User: A tyrosine on one of the target's strands sits in the binding site, with lysine and arginine side chains nearby. The target is a bacterial multi-ubiquitin domain-containing protein, and the binder is a 91-residue minibinder.

Target sequence: MHSPDQQADSAGAAAHGGNTDQAHEYEIVVNARQVDVSKGTLSYIEVVRLAFEHPVIDENTIYTVAYKRGHGDKPEGTMVDGDTVKIKNGMIFYVTPTNRS

Starting binder: SEEERAKRLMLRLRRALARRLGLDGRVRYRRSLGLFPVPFRRGGRPVRISAVVYFDRELGRLVFLLSDPRGQVYEFDEREFRRFLAEVERQ

The two are predicted to dock like this:
Amino acid sequence: MHSPDQQADSAGAAAHGGNTDQAHEYEIVVNARQVDVSKGTLSYIEVVRLAFEHPVIDENTIYTVAYKRGHGDKPEGTMVDGDTVKIKNGMIFYVTPTNRS
Amino acid sequence: SEEERAKRLMLRLRRALARRLGLDGRVRYRRSLGLFPVPFRRGGRPVRISAVVYFDRELGRLVFLLSDPRGQVYEFDEREFRRFLAEVERQ
């Protein structure tokens, strides 16, 4: 009997097995726009750069980053500079600039 | 079904923005993502207006997102989105 076809379990185990973050194509949403990325983990600044073509990156501009449909126990959350988040297909990011100048 | 309602509302949005702003939207269901992304174009060129609808399992309802050219994102439940569509259609 081939039982690789308890297959959801095997696929789940393989996903758990790994530091084998092979280059996967991920389809996510950033500010209501579908975006393709090849990384399974995104940093705060990478998400900001996906949201805006020419983001202002200086001390006078802060971006609020929130997400929905994330992994597991934290399907929703926020990010600050220096954070990273694991992504999955259909994950949704909201990026909002806040200007102080 | 929620999928059928989502599709109908996205097609309504496409029609309204075509009439109001001359935009051409592409309504596609992405089954693997469980959402309908709708990028818009003007005269064959992409514009920074887009929409997405998806079923939010945490909230138990459809969520509609729309972005404008400034990059602002607007979030609606179904009743709010229907009201928004009616307003756009009225203009």

How do the two meet?

Reply: Mostly through the binder's strands and loops, with that tyrosine, the target's Y94, touching the binder's L65, V73 and E75. Nothing here is measured: all structures and effects on binding are predictions. Substitutions are always in the binder, and each mutant is compared with the reference, the best design so far.

User: Does S50L make this a better binder?

Reply: No, a far worse one is predicted. S50, on the third strand, hydrogen-bonds to the backbone of the target's A32. With leucine, no reliable complex emerges. A branched hydrocarbon cannot make that bond and may be too bulky so near the target's main chain.

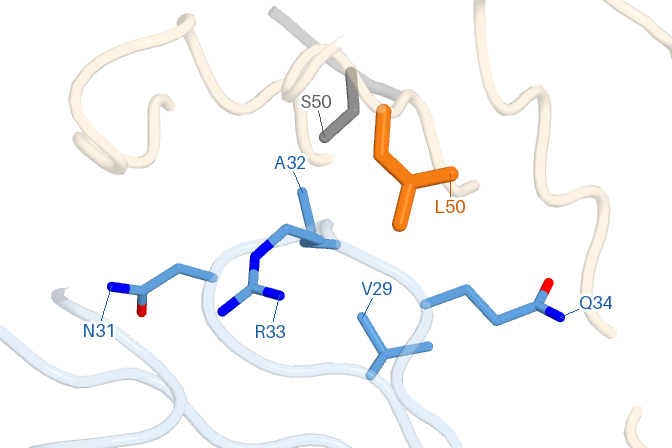
S50L beside the target's N31, A32 and R33, with the old side chain gray, the new one orange and target residues blue. The close-ups each come from a single predicted structure, whose polar contacts are dashed; the discussion ignores those that don't recur across predictions.

User: Is Y54M harmful or helpful?

Reply: Harmful, by the prediction. Y54, also on the third strand, rests against the target's R69 and I92. Methionine reaches both too, so the difference may be shape: a flexible chain could fill the space less well than a flat ring.

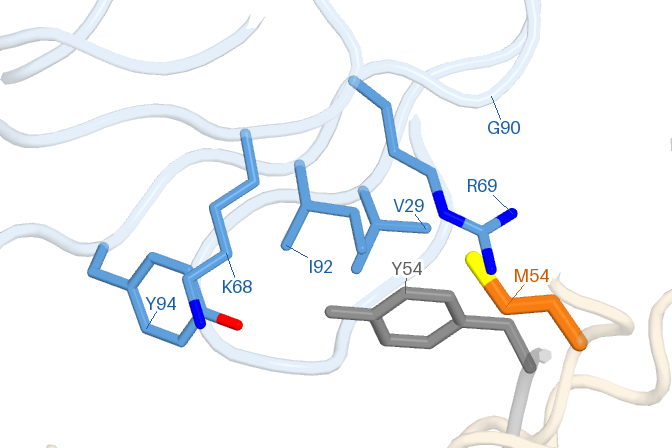
Y54M with the target's R69, I92 and Y94.

User: Should I expect Y54N+L66F to boost binding?

Reply: No, expect a steep decline, with no dependable binding arrangement. Small, polar asparagine seems a poor cover for the target's I92. But L66, on the fourth strand, only grazes the target's A32, and a larger residue there could disturb the binder itself. Either could be responsible.

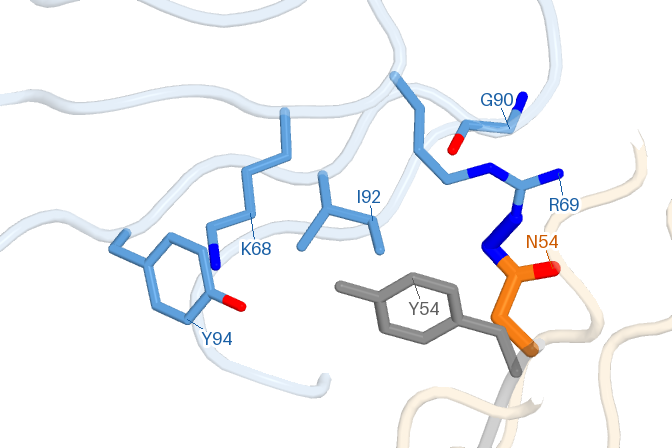
Y54N with the target's K68, R69 and I92.

User: Does A51Y improve the binder?

Reply: No, it is predicted to be far worse, and its position on the target becomes uncertain. The binder's A51, on the third strand, hardly meets the target's A32, so lost contacts explain little. There may be no room for a ring.

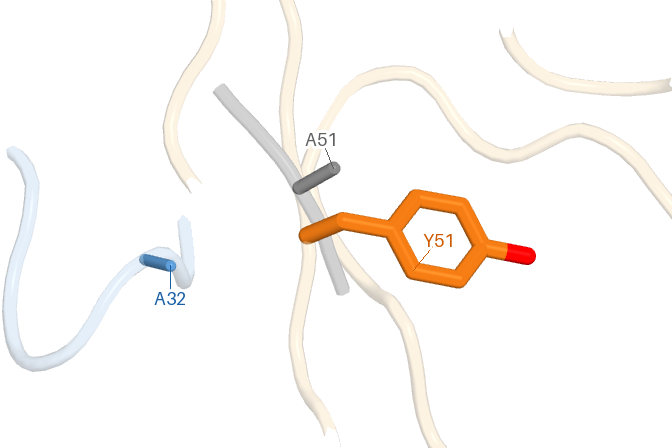
A51Y near the target's A32.

User: Is S50T+E75N harmful or helpful?

Reply: Very harmful, apparently: no convincing complex is predicted. Threonine keeps the hydroxyl that bonds to the target's A32 backbone but adds a methyl. E75, on the fifth strand, gives up a salt bridge to the target's K68 and a hydrogen bond to its Y94. This mutant cannot separate the two effects.

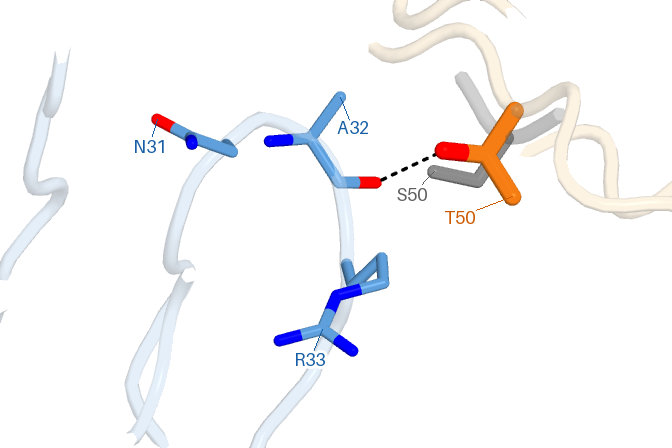
S50T with the target's N31, A32 and R33.

User: Should I expect E75N alone to boost binding?

Reply: No, expect a large drop, again without a trustworthy complex. Asparagine is shorter and neutral, so it probably cannot replace glutamate beside the target's K68 and Y94. Since this substitution does such damage alone, S50T remains unjudged.

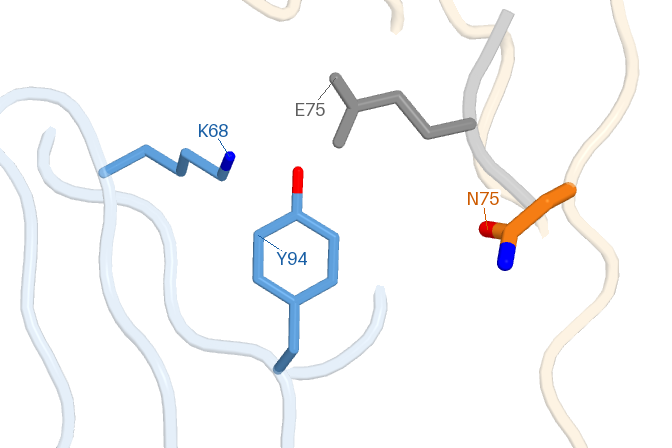
E75N with the target's K68 and Y94.

User: Does P39D+V73L make a better binder?

Reply: Yes, it is predicted to, and it becomes the reference. Position 39, on the second strand, has no lasting target contact either way. On the fifth strand, L73 lies against the target's N31 and Y94, as valine does. Leucine may fit more snugly, or losing proline may help the strand; neither is isolated. The hydrogen bonds from the binder's R30, S50 and E75 disappear, so they seem dispensable.

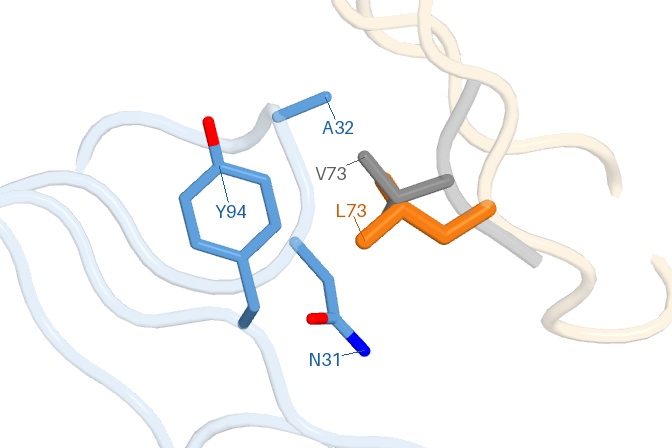
V73L with the target's N31, A32 and Y94.

User: Is Y54F harmful or helpful?

Reply: Helpful, according to the prediction, and it is carried forward. In the reference, Y54 also hydrogen-bonds to the target's Y94. Phenylalanine drops that bond but stays against the target's R69 and I92, while the binder's E75 regains its bond to Y94. Given the methionine result, the ring seems to matter more than the hydroxyl.

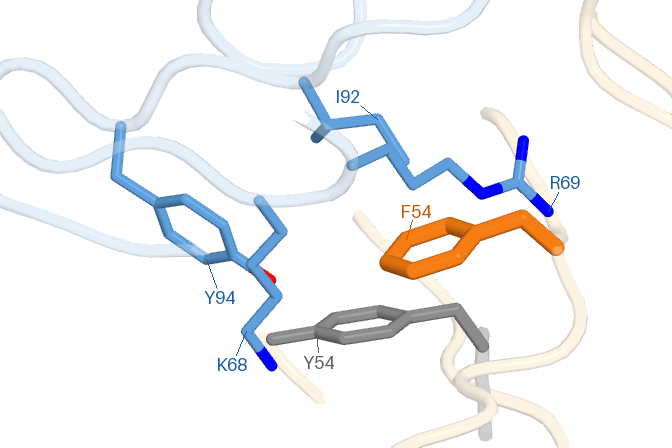
Y54F with the target's K68, R69, I92 and Y94.

User: Should I expect E58R+G71D to boost binding?

Reply: Yes, a boost is likely, and this becomes the reference. In a binder loop, E58 faces the target's like-charged E76, and arginine turns that into a salt bridge. On the fifth strand, G71 only brushes the target's F52. Aspartate presses against it, pairs with the target's R33 and hydrogen-bonds to its E53 backbone. The binder's R48 also gains contact with R33. Both substitutions complement the local charge, so either could contribute.

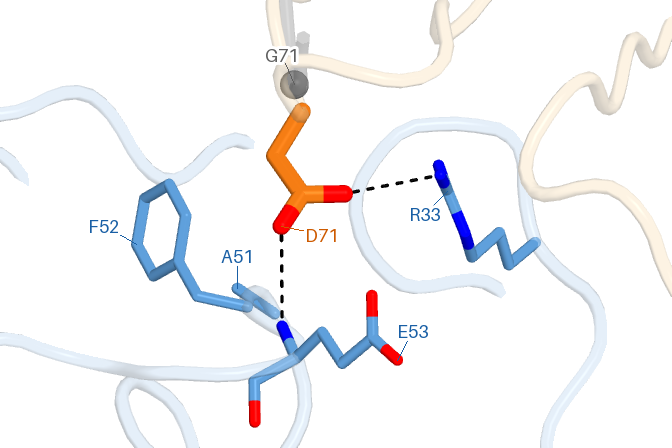
G71D with the target's R33, F52 and E53.

User: Does D71R make it a better binder?

Reply: No, a much worse one is predicted. Position 71 loses its hold on the target's R33, F52 and E53, and the binder's R48 leaves R33 too. Positive charge is probably repelled by R33, which suggests that the aspartate anchors this side of the interface.

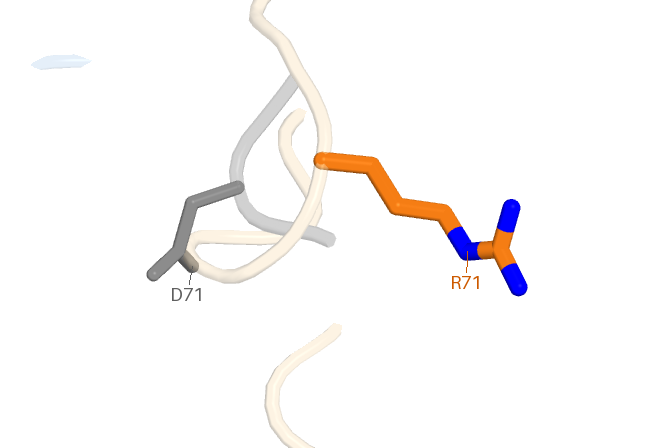
D71R, with the old binder laid onto the new pose and no target residue near enough to draw.

User: Is Q72R harmful or helpful?

Reply: Neither, apparently; predicted binding is about the same, so the reference stands. Neither side chain keeps contact with the target. Neighbors on a strand point in opposite directions, which may explain why charge matters at 71 but not here.

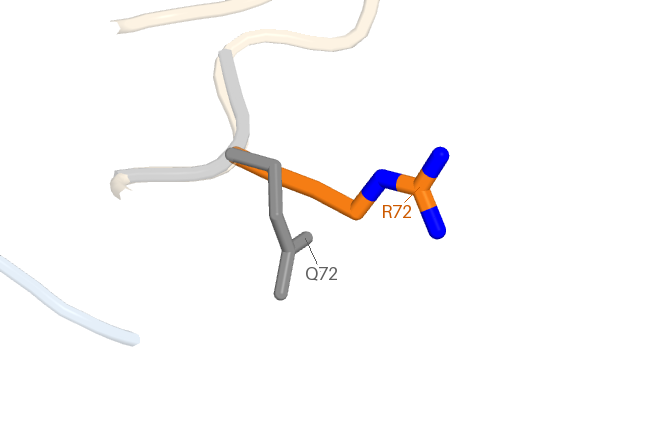
Q72R, with no target residue near enough to draw.

User: Should I expect R48Q+S67A to boost binding?

Reply: No, expect a decline. R48, in a loop, lies along the target's R33 despite their like charges, bonds to it through the backbone and forms a salt bridge with the target's E53. Glutamine scarcely reaches E53. On the fourth strand, alanine loses serine's hydrogen bonds to the target's R33 and N31 backbone. The binder's D71 also loses its polar contacts. A network seems to unravel, though the blame cannot be divided.

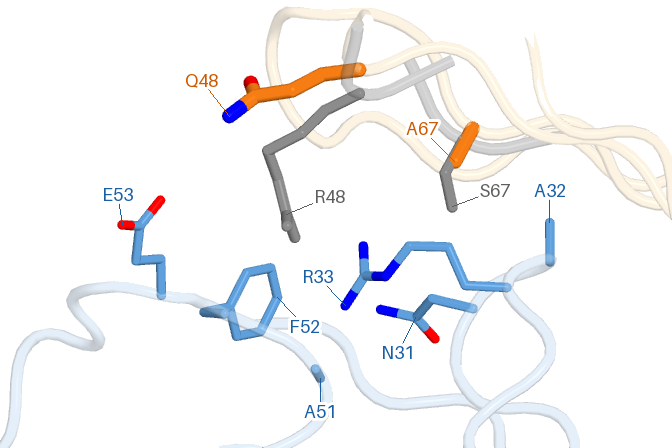
R48Q+S67A with the target's N31, R33 and E53.

User: Does R58H improve the binder?

Reply: No, it is predicted to be about the same, and arginine stays. Histidine still touches the target's E76, without the salt bridge. That bridge therefore seems optional, and avoiding a negative charge here may be enough.

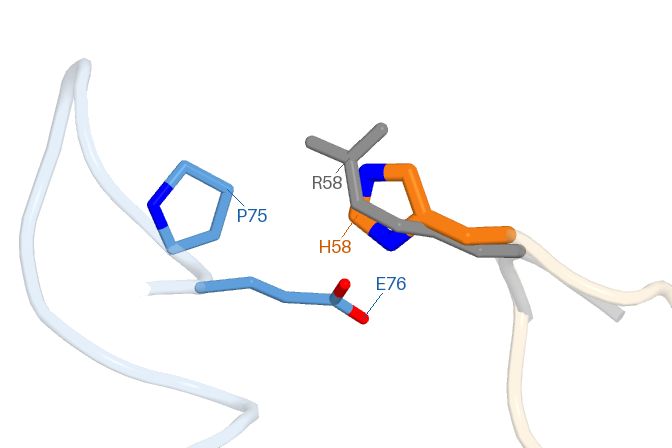
R58H with the target's P75 and E76.

User: Is R28E+L65F harmful or helpful?

Reply: Harmful, in the prediction. On the first strand, R28 has only a glancing contact with the target's Q34, which glutamate loses. On the fourth, L65 spans the target's A32 and Y94, whereas phenylalanine keeps only Y94. The binder's S67 also lets go of the target's R33. The ring may fit poorly, but the charge reversal could matter too.

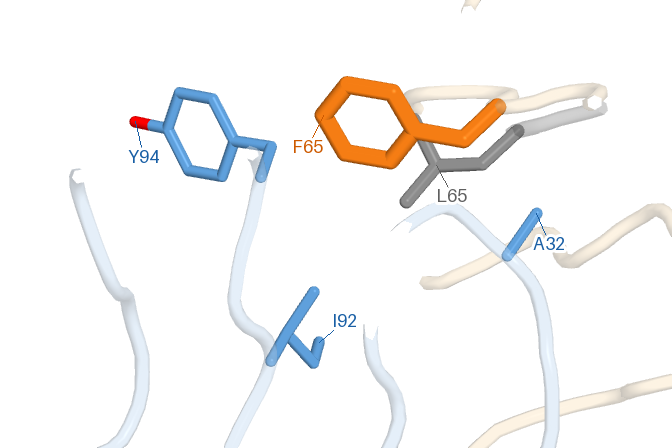
L65F with the target's A32, I92 and Y94.

User: Should I expect P37A to boost binding?

Reply: Yes, a boost is likely, and it becomes the reference. On the second strand, proline now only skims the target's Q34, while alanine settles against it. The binder's R30 regains a hydrogen bond to Q34 and its S32 gains one to the target's E27, although contacts with the target's V29 and N89 are lost. Removing proline may let the strand sit more comfortably.

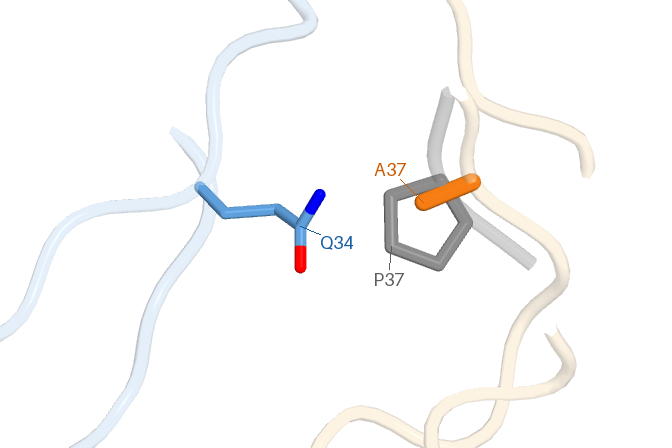
P37A beside the target's Q34.

User: Does R48Q+L66E make a better binder?

Reply: No, a far worse one is predicted. Q48 hydrogen-bonds to the target's E53 but loses the salt bridge and the contacts with its R33. E66, like leucine, is barely within reach of the target's A32, so its charge may instead unsettle the binder's fold. Farther away, the binder's L33 leaves the target's E27 and I28. Neither substitution is tested alone.

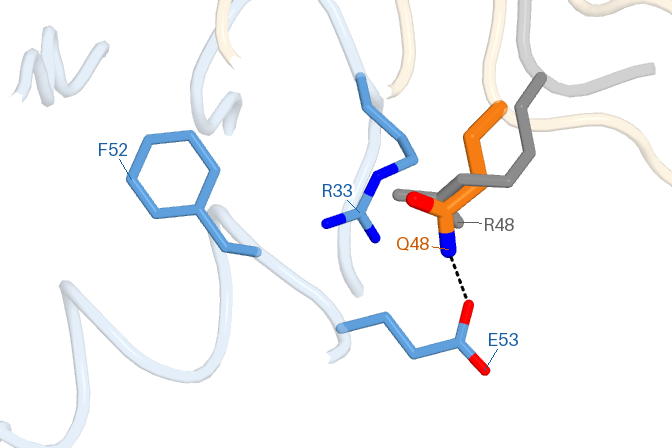
R48Q with the target's R33, F52 and E53.

User: Which design is best overall?

Reply: The one carrying P37A+P39D+Y54F+E58R+G71D+V73L. It is predicted to bind far better than the starting design, with a confidently modelled interface in which its D39 also hydrogen-bonds to the target's Q34.

Final binder: SEEERAKRLMLRLRRALARRLGLDGRVRYRRSLGLFAVDFRRGGRPVRISAVVFFDRRLGRLVFLLSDPRDQLYEFDEREFRRFLAEVERQ

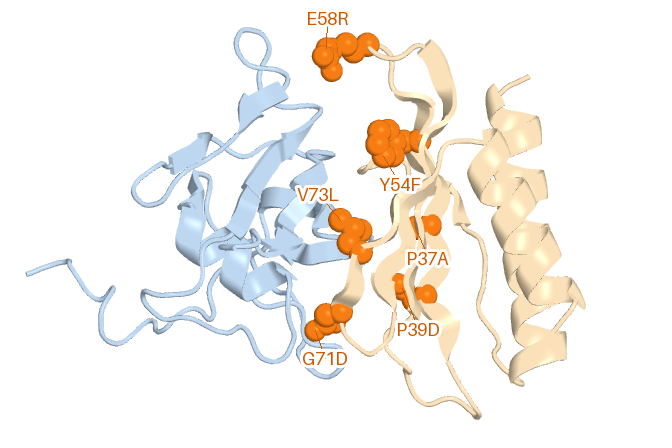
The final complex, with the target pale blue, the binder pale orange and side chains that differ from the start as orange spheres.

User: What does this target want from a binder?

Reply: The predictions favor nonpolar cover for the target's I92 and Y94: phenylalanine at binder position 54 and, less certainly, leucines at 65 and 73. They favor aspartate at 71, facing the target's R33, and glutamate at 75, near its K68 and Y94. Alanine at 37 suits the target's Q34, and arginine or histidine at 58 suits its E76. R48 and S67 look worth keeping, though they change only in paired substitutions.

The predictions disfavor bulk at 50 and 51, methionine in place of the ring at 54, asparagine at 75 and a positive charge at 71.